# Editing a minibinder against proteasome assembly chaperone 4

Our target was proteasome assembly chaperone 4 from Dryophthorinae, possibly a single domain of it.

Target sequence: MVIKSTNPKIEFVPPETKLHAFFDVISEKKIIFQVIKMQSSVMIFVNNQDVMNCDNIVMAMKTRFSDTPCSTTLMGNLTELVGNNIASRLSKKLEKPVYLSFNLDDDKVLVPLVEERLFQEIQQSPECF

Starting 63-residue minibinder: MSRIEEILERAMERFKEKYGIDVDAPFSADVFISFIDFLSREEGLSLSEIEEAVAILLSRRRN

Modelled complex:
């Protein structure tokens, strides 16, 4: 996965320690998760293998006015709140701001299973978030 | 315009010149990750500076 080069003449080396990528097959669809851990926040991409895009990004963070993190759409023209709600729950769990690009259709069977898988990964590998 | 904002503007132009990819247009997660790496390697930003740059970039694209 990591492009391994220490030669300073090579221009393109992905950050090795900031990216965590995994996948699972959920409801017969390959779901791809990509996580970028930053200094005080985390960015998460969720895509179906057949559609690899970033049509939307929402952000959730705790404010001093509520224990429930607030979310807002930063990019995209979303009419659905699925990504916003997932980002809010993630931000509460991780206790930091979360940027989420959730690029799956609002399938009432698939979406809860995908969210569950993501929370499972947080529990198994918390250092990656 | 802040220092990080200036660096972000320059990085977007340089990334487009080098790879032919406009990060102002819709992009894939892989392109975004490549741009984050570009900020680190080519502009020398720390993780906290990258975090600030991402916040600025995404705030600008909000409709």
């Amino acid at each position: 996965m990591v492009i391994k080069s220490t030669n300073p003449k090579i221009e393109f080396v992905p950050p090795e320690t900031k990216l965590h990528a995994f996948f699972d097959v959920i409801s017969e669809k390959k779901i791809i998760f990509q996580v970028i851990k930053m200094q005080s926040s985390v960015m998460i991409f969720v895509n179906n293998q057949d559609v690899m895009n970033c049509d939307n990004i929402v952000m959730a963070m705790k404010t001093r006015f509520s224990d429930t993190p607030c979310s807002t759409t930063l990019m995209g023209n979303l009419t659905e709140l699925v990504g916003n709600n997932i980002a809010s729950r993630l931000s509460k769990k991780l206790e930091k701001p979360v940027y989420l690009s959730f690029n799956l259709d609002d399938d009432k069977v698939l979406v809860p299973l995908v969210e569950e898988r993501l929370f499972q990964e947080i529990q198994q590998s918390p250092e990656c978030f | 315009m802040s220092r990080i904002e200036e660096i972000l503007e320059r990085a977007m132009e340089r990334f487009k010149e080098k790879y032919g990819i406009d990060v102002d247009a819709p992009f894939s997660a892989d392109v975004f990750i490549s741009f984050i790496d570009f900020l680190s390697r080519e502009e020398g930003l720390s993780l906290s500076e990258i975090e600030e740059a991402v916040a600025i970039l995404l705030s600008r694209r909000r409709n």

Every structure and binding outcome here was predicted by computer, and none was measured in an assay.

## Trial 1: D37I

We began in the binder's second helix, where D37 only grazed the target's P15. Against the target, the D37I variant was predicted to perform on par with the starting design, which remained the current lead. The isoleucine merely brushed target T17, probably burying too little to matter, though binder I50 picked up target M38.

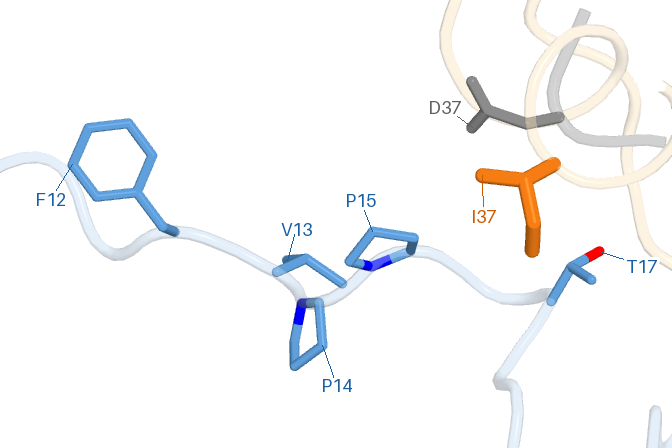
D37I near target P15 and T17, with the old side chain gray, the new one orange and target residues blue. The close-ups each come from a single predicted structure, whose polar contacts are dashed; some don't hold up in repeat predictions, and the text doesn't count them.

## Trial 2: E51Q+V54W+N63I

In the binder's third helix, E51 lay along the target's M38, Q39 and S40, hydrogen bonding to the S40 and S41 backbone and the S41 side chain. Binder V54 touched target M38, while N63 had no regular partner. The binder with E51Q+V54W+N63I was predicted to underperform the current lead. It could not be placed reliably on the target. Losing the charge or adding a bulky tryptophan could each explain that.

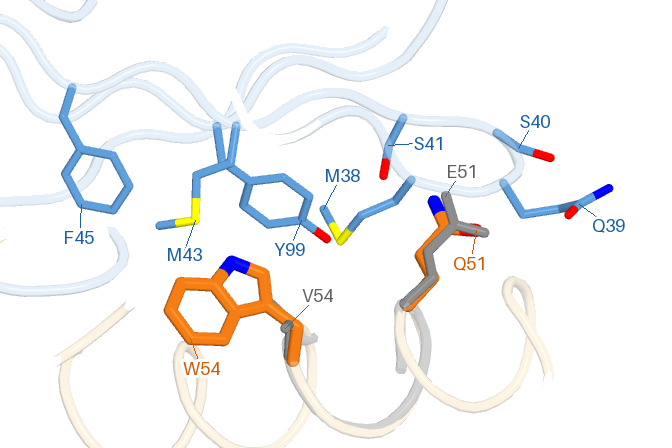
E51Q and V54W, overlaid on the earlier design's pose, near target M38 to S41.

## Trial 3: D37N+S48R+E51D

Here the binder's E51 changed along with the peripheral D37 and with S48, which rested against target Q39. Judged against the current lead, D37N+S48R+E51D conferred diminished predicted binding. No trustworthy pose emerged. Aspartate keeps the charge but is one carbon shorter, so it may have fallen short of the target's serines, although the other edits could share the blame.

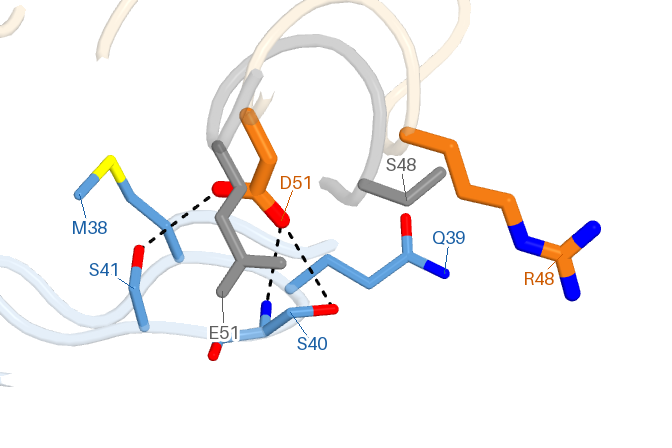
E51D and S48R beside target M38 to S41.

## Trial 4: E42H+E51D+V54T

The same aspartate came with edits at binder E42, which had no lasting target contact, and V54, the neighbor of target M38. Carrying E42H+E51D+V54T, the binder was expected to attach less firmly. Its position was again uncertain. Besides shortening the acid, this variant put a hydroxyl beside a greasy methionine, another plausible cost.

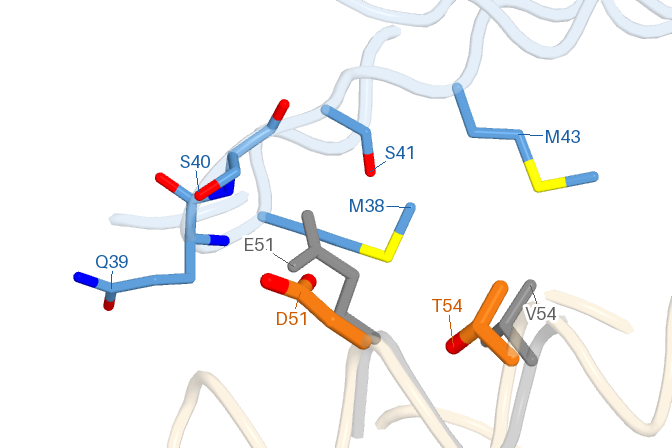
E51D and V54T, overlaid on the earlier design's pose, near target M38 to S41 and M43.

## Trial 5: R62K

At the end of the binder's third helix, R62 leaned on target L74. The R62K variant's predicted affinity was about maintained, and the current lead stayed. Lysine only skimmed the target's T72, T73 and L74, suggesting that this edge tolerated another long, positive side chain.

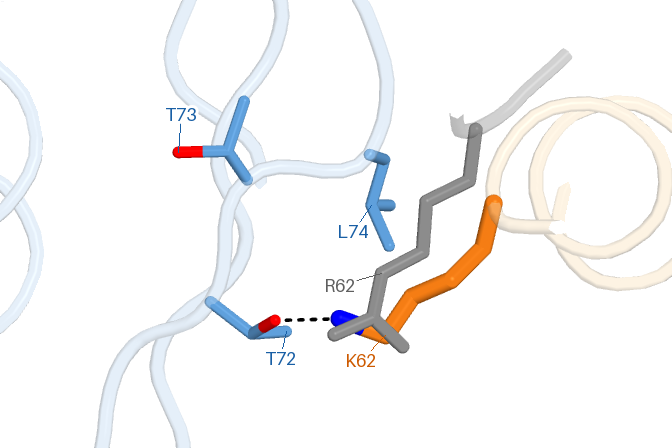
R62K beside target T72, T73 and L74.

## Trial 6: F27Y+E51L+L58E

These edits reached binder E51, the loop residue F27, which touched target C54 and shared a backbone hydrogen bond with it, and L58, which sat against target I57, L74 and Y99. Following F27Y+E51L+L58E, the modelled complex was less stable. No dependable arrangement was found. Notice the exchange of chemistry: a hydrocarbon faced a polar loop and a charge faced a hydrophobic patch, and either might have been enough.

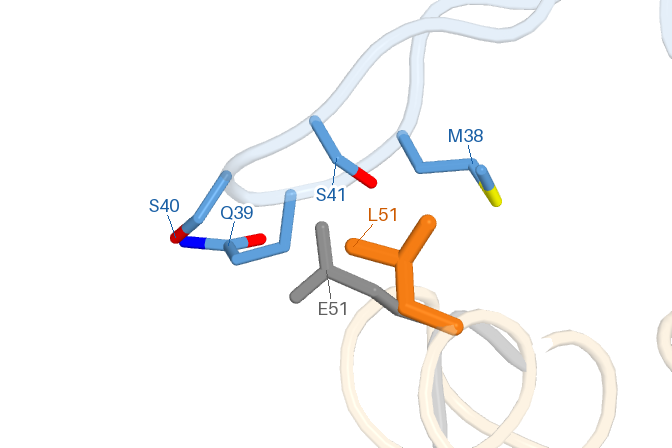
E51L, overlaid on the earlier design's pose, beside target M38 to S41.

## Trial 7: E51V

Now the binder's E51, hydrogen bonded to target S40 and S41, changed alone. Against the target, the E51V variant was predicted to perform worse than the current lead. This one edit left the pose in doubt. Valine's side chain cannot accept hydrogen bonds, so we can infer that the glutamate had helped anchor the binder on that loop.

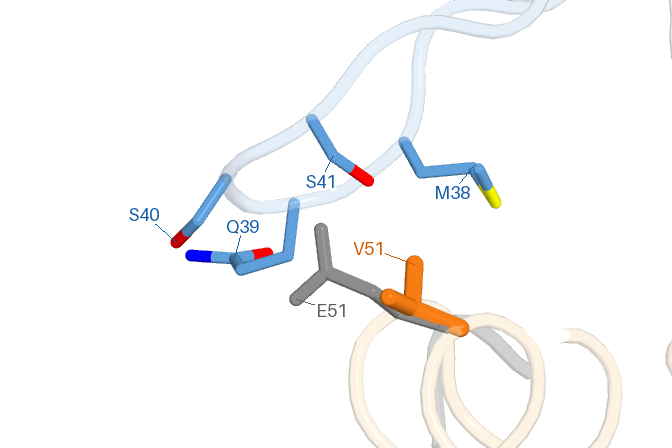
E51V, overlaid on the earlier design's pose, beside target M38 to S41.

## Trial 8: L47P

Near the start of the binder's third helix, L47 touched target Q39. The binder with L47P was predicted to roughly match the current lead, which was kept. Proline met target E16 instead, and binder E51 lost its packing against target Q39. Helices often accept proline in their first turn, which may explain the tolerance.

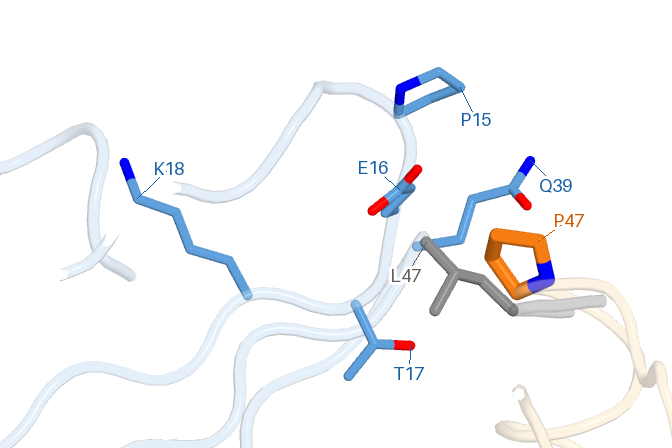
L47P among target P15 to K18 and Q39.

## Trial 9: S28Q

In the loop before the binder's second helix, S28 lightly touched target M52 and C54. Judged against the current lead, S28Q conferred improved predicted binding, and we carried it forward.

The glutamine touched the same residues just as lightly, so its own contacts did not explain the gain. Elsewhere, binder D37 met target L19 and binder I50 met target M38, while binder D30 lost a hydrogen bond to target Q34 and binder I33 left target I36. Perhaps the whole binder settled a little differently.

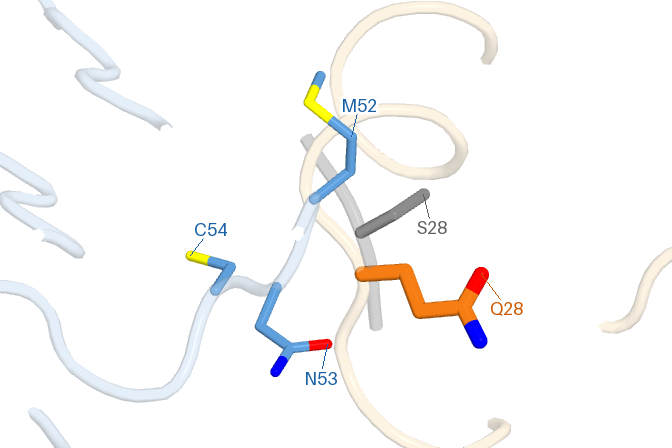
S28Q beside target M52, N53 and C54.

## Trial 10: I33H+S40E+E51S

In the new current lead, binder I33 lay against target Q34 and F45, binder S40 hydrogen bonded to target K18, and binder E51 still held the target's serine loop. Carrying I33H+S40E+E51S, the binder was expected to attach far less firmly. There was no reliable pose to inspect. Serine probably lacked glutamate's reach and charge, and histidine may have suited target F45 poorly, but neither was isolated.

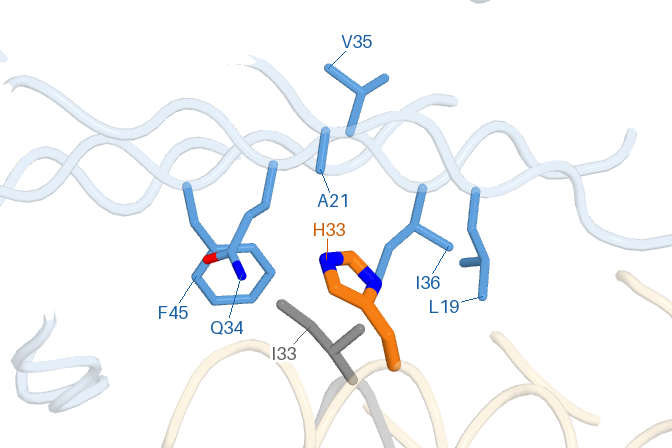
I33H among target L19, Q34, I36 and F45.

## Trial 11: F32L+I36L+R62L

The binder's F32 nestled against target I36, M43 and F45, and the binder's own I36 also met target I36. Binder R62 touched target L74 and hydrogen bonded to its backbone. The F32L+I36L+R62L variant's predicted affinity decreased sharply, and its placement became uncertain. Leucine kept the two core positions hydrophobic, so shape may have mattered there, though the arginine's hydrogen bonding was also removed.

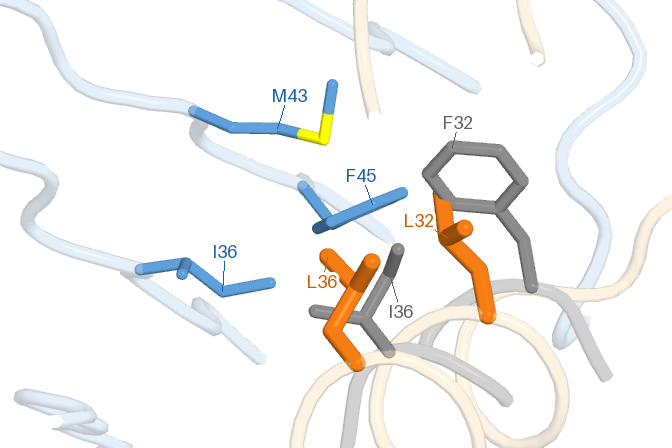
F32L and I36L against target I36, M43 and F45.

## Trial 12: D30N

Binder D30, early in the second helix, now rested against target M52. Following D30N, the modelled complex was about equally stable, and the current lead stood. Asparagine kept only a glancing contact with that methionine, suggesting that the charge here contributed little.

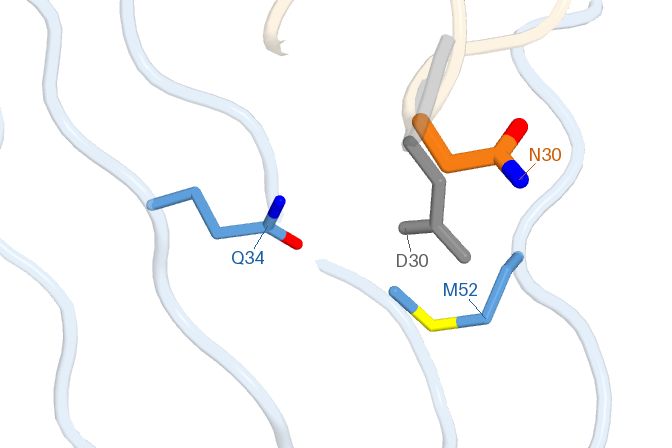
D30N near target Q34 and M52.

## Trial 13: E51H

We returned to binder E51 and its hydrogen bonds with target S40 and S41. Against the target, the E51H variant was predicted to perform far worse than the current lead. No convincing pose remained. Histidine can hydrogen bond, so polarity alone seemed insufficient. The loop probably needed a carboxylate at glutamate's length, which would fit every replacement tried here.

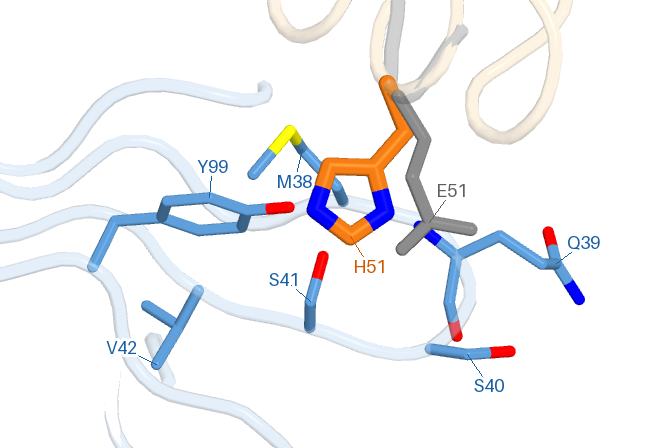
E51H, overlaid on the earlier design's pose, near target M38 to V42 and Y99.

## Trial 14: F27I+S48H+I50V

Binder F27 now covered target C54, I57 and M75, while binder S48 touched target Q39 and binder I50 touched target M38. The binder with F27I+S48H+I50V was predicted to underperform the current lead by a wide margin.

Binder H48 still met target Q39, but I27 made only a backbone hydrogen bond to target C54, and V50 just grazed target T17. Binder F32 gained target C54 and I57, apparently without compensating. The likeliest cost was lost hydrophobic packing from the two smaller side chains.

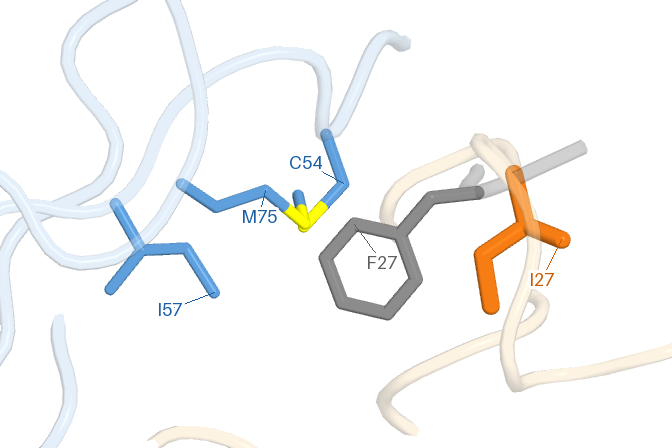
F27I beside target C54, I57 and M75.

## Trial 15: I33V+L47S+L58I

Binder I33 touched target Q34 and F45, binder L47 lay along target K18, M38 and Q39, and binder L58 now met only target Y99. Judged against the current lead, I33V+L47S+L58I conferred greatly improved predicted binding. This variant, which retained S28Q, became the current lead.

Binder V33, though smaller, added target L19 and I36, and binder I58 added target I57 and L74. Binder S47 touched target E16 and Q39, hydrogen bonding to the Q39 backbone. Meanwhile, binder F27 gained target F45 and recovered its backbone bond to target C54, and binder E51 added a hydrogen bond to target S40. Together the edits may have let the helices seat more closely, but none could be credited alone.

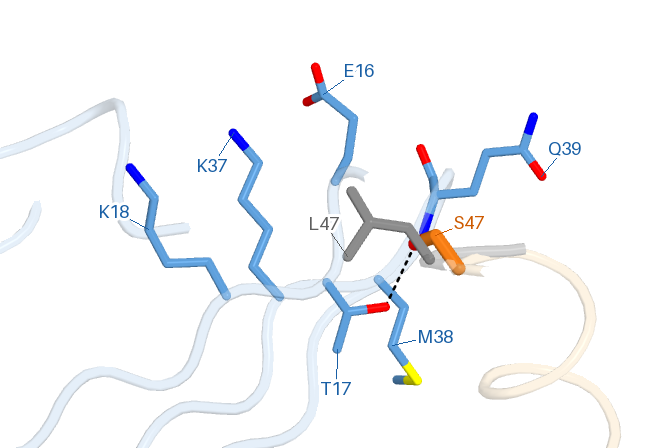
L47S among target E16 to K18 and K37 to Q39.

## Trial 16: E6R+F27W+R61Q

Binder E6, in the first helix, had no regular target partner. Binder F27 touched target F45, C54, I57 and M75, and binder R61 lay against target M75. Carrying E6R+F27W+R61Q, the binder was expected to attach less firmly.

Binder R6 stayed uninvolved and Q61 kept target M75, but W27 lost target F45 and I57, perhaps being too large to sit as phenylalanine had. A hydrogen bond that binder Q28 made to target N53 in the current lead also disappeared.

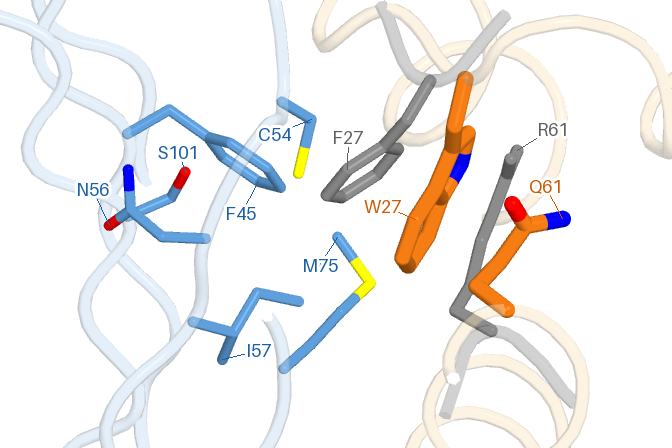
F27W and R61Q near target F45, C54, I57 and M75.

## Trial 17: S47T+S48M+R62F

Binder S47 hydrogen bonded to the backbone of target Q39, a residue that binder S48 only brushed. Binder R62 bonded to the backbone of target L74. The S47T+S48M+R62F variant's predicted affinity decreased steeply.

Binder T47 touched target M38 and Q39, M48 met target Q39, and F62 met target L74 and M75. However, both hydrogen bonds were gone, as was binder Q28's to target N53. The added hydrophobic contact apparently could not replace them.

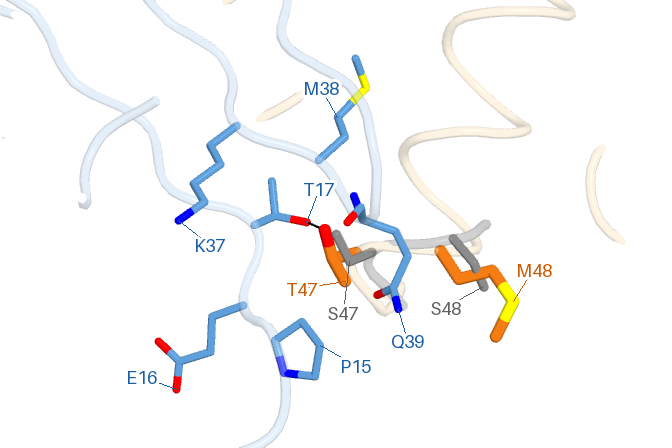
S47T and S48M near target E16, M38 and Q39.

## Trial 18: R61E

This edit reversed the charge of binder R61, which rested against target M75. Following R61E, the modelled complex was less stable, so the current lead stayed.

Glutamate still touched that methionine, leaving no clear local explanation. Binder F27 lost target F45 and binder Q28 lost target N53, but the previous two variants shared those losses. Arginine's length or charge may have helped, which would also fit the variant carrying R61Q.

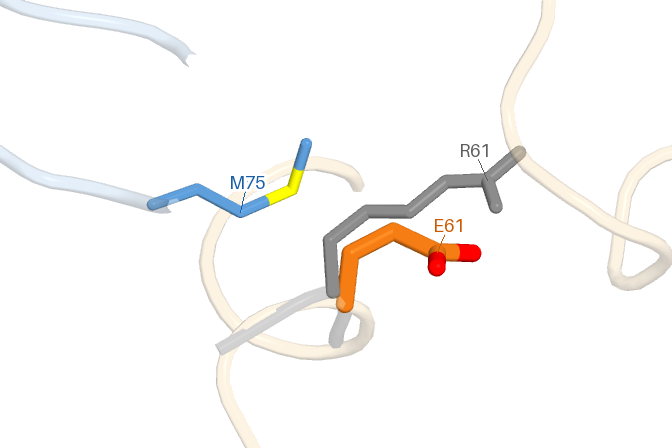
R61E beside target M75.

## What this target wants from a binder

The best design was the one from trial 15, carrying S28Q+I33V+L47S+L58I. It was predicted to bind far better than the starting design, with a confidently modelled interface.

Final sequence: MSRIEEILERAMERFKEKYGIDVDAPFQADVFVSFIDFLSREEGLSSSEIEEAVAILISRRRN

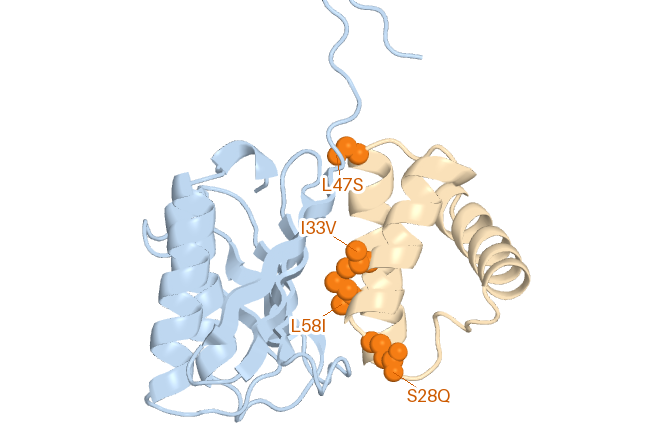
The whole final complex, with the target pale blue, the binder pale orange and side chains that differ from the start as orange spheres.

So what did the predictions favor? Most clearly, they favored glutamate at binder position 51, hydrogen bonding to the target's loop from Q39 to S41. Every variant that replaced it lost a reliable pose, although only valine and histidine were tried alone. Nearby, the best design had a small serine at 47 bonded to that loop's backbone, with binder I50 and V54 against target M38.

They also favored closely fitted hydrophobic side chains over the target's strands. Binder F27 and F32 supplied aromatic rings around target F45, binder V33 and I36 covered target I36, and binder I58 met target I57, L74 and Y99. At the edges, glutamine was preferred to serine at binder position 28, and arginines remained at 61 and 62 beside target M75 and L74. Lysine at 62, asparagine at 30, isoleucine at 37 and proline at 47 made little predicted difference in earlier designs.

The predictions argued against replacing binder E51 or making position 61 acidic. Less certainly, because those edits came in groups, they discouraged resizing the binder's phenylalanines, putting polar groups into its hydrophobic contacts, and trading hydrogen bonds at 47 and 62 for extra bulk.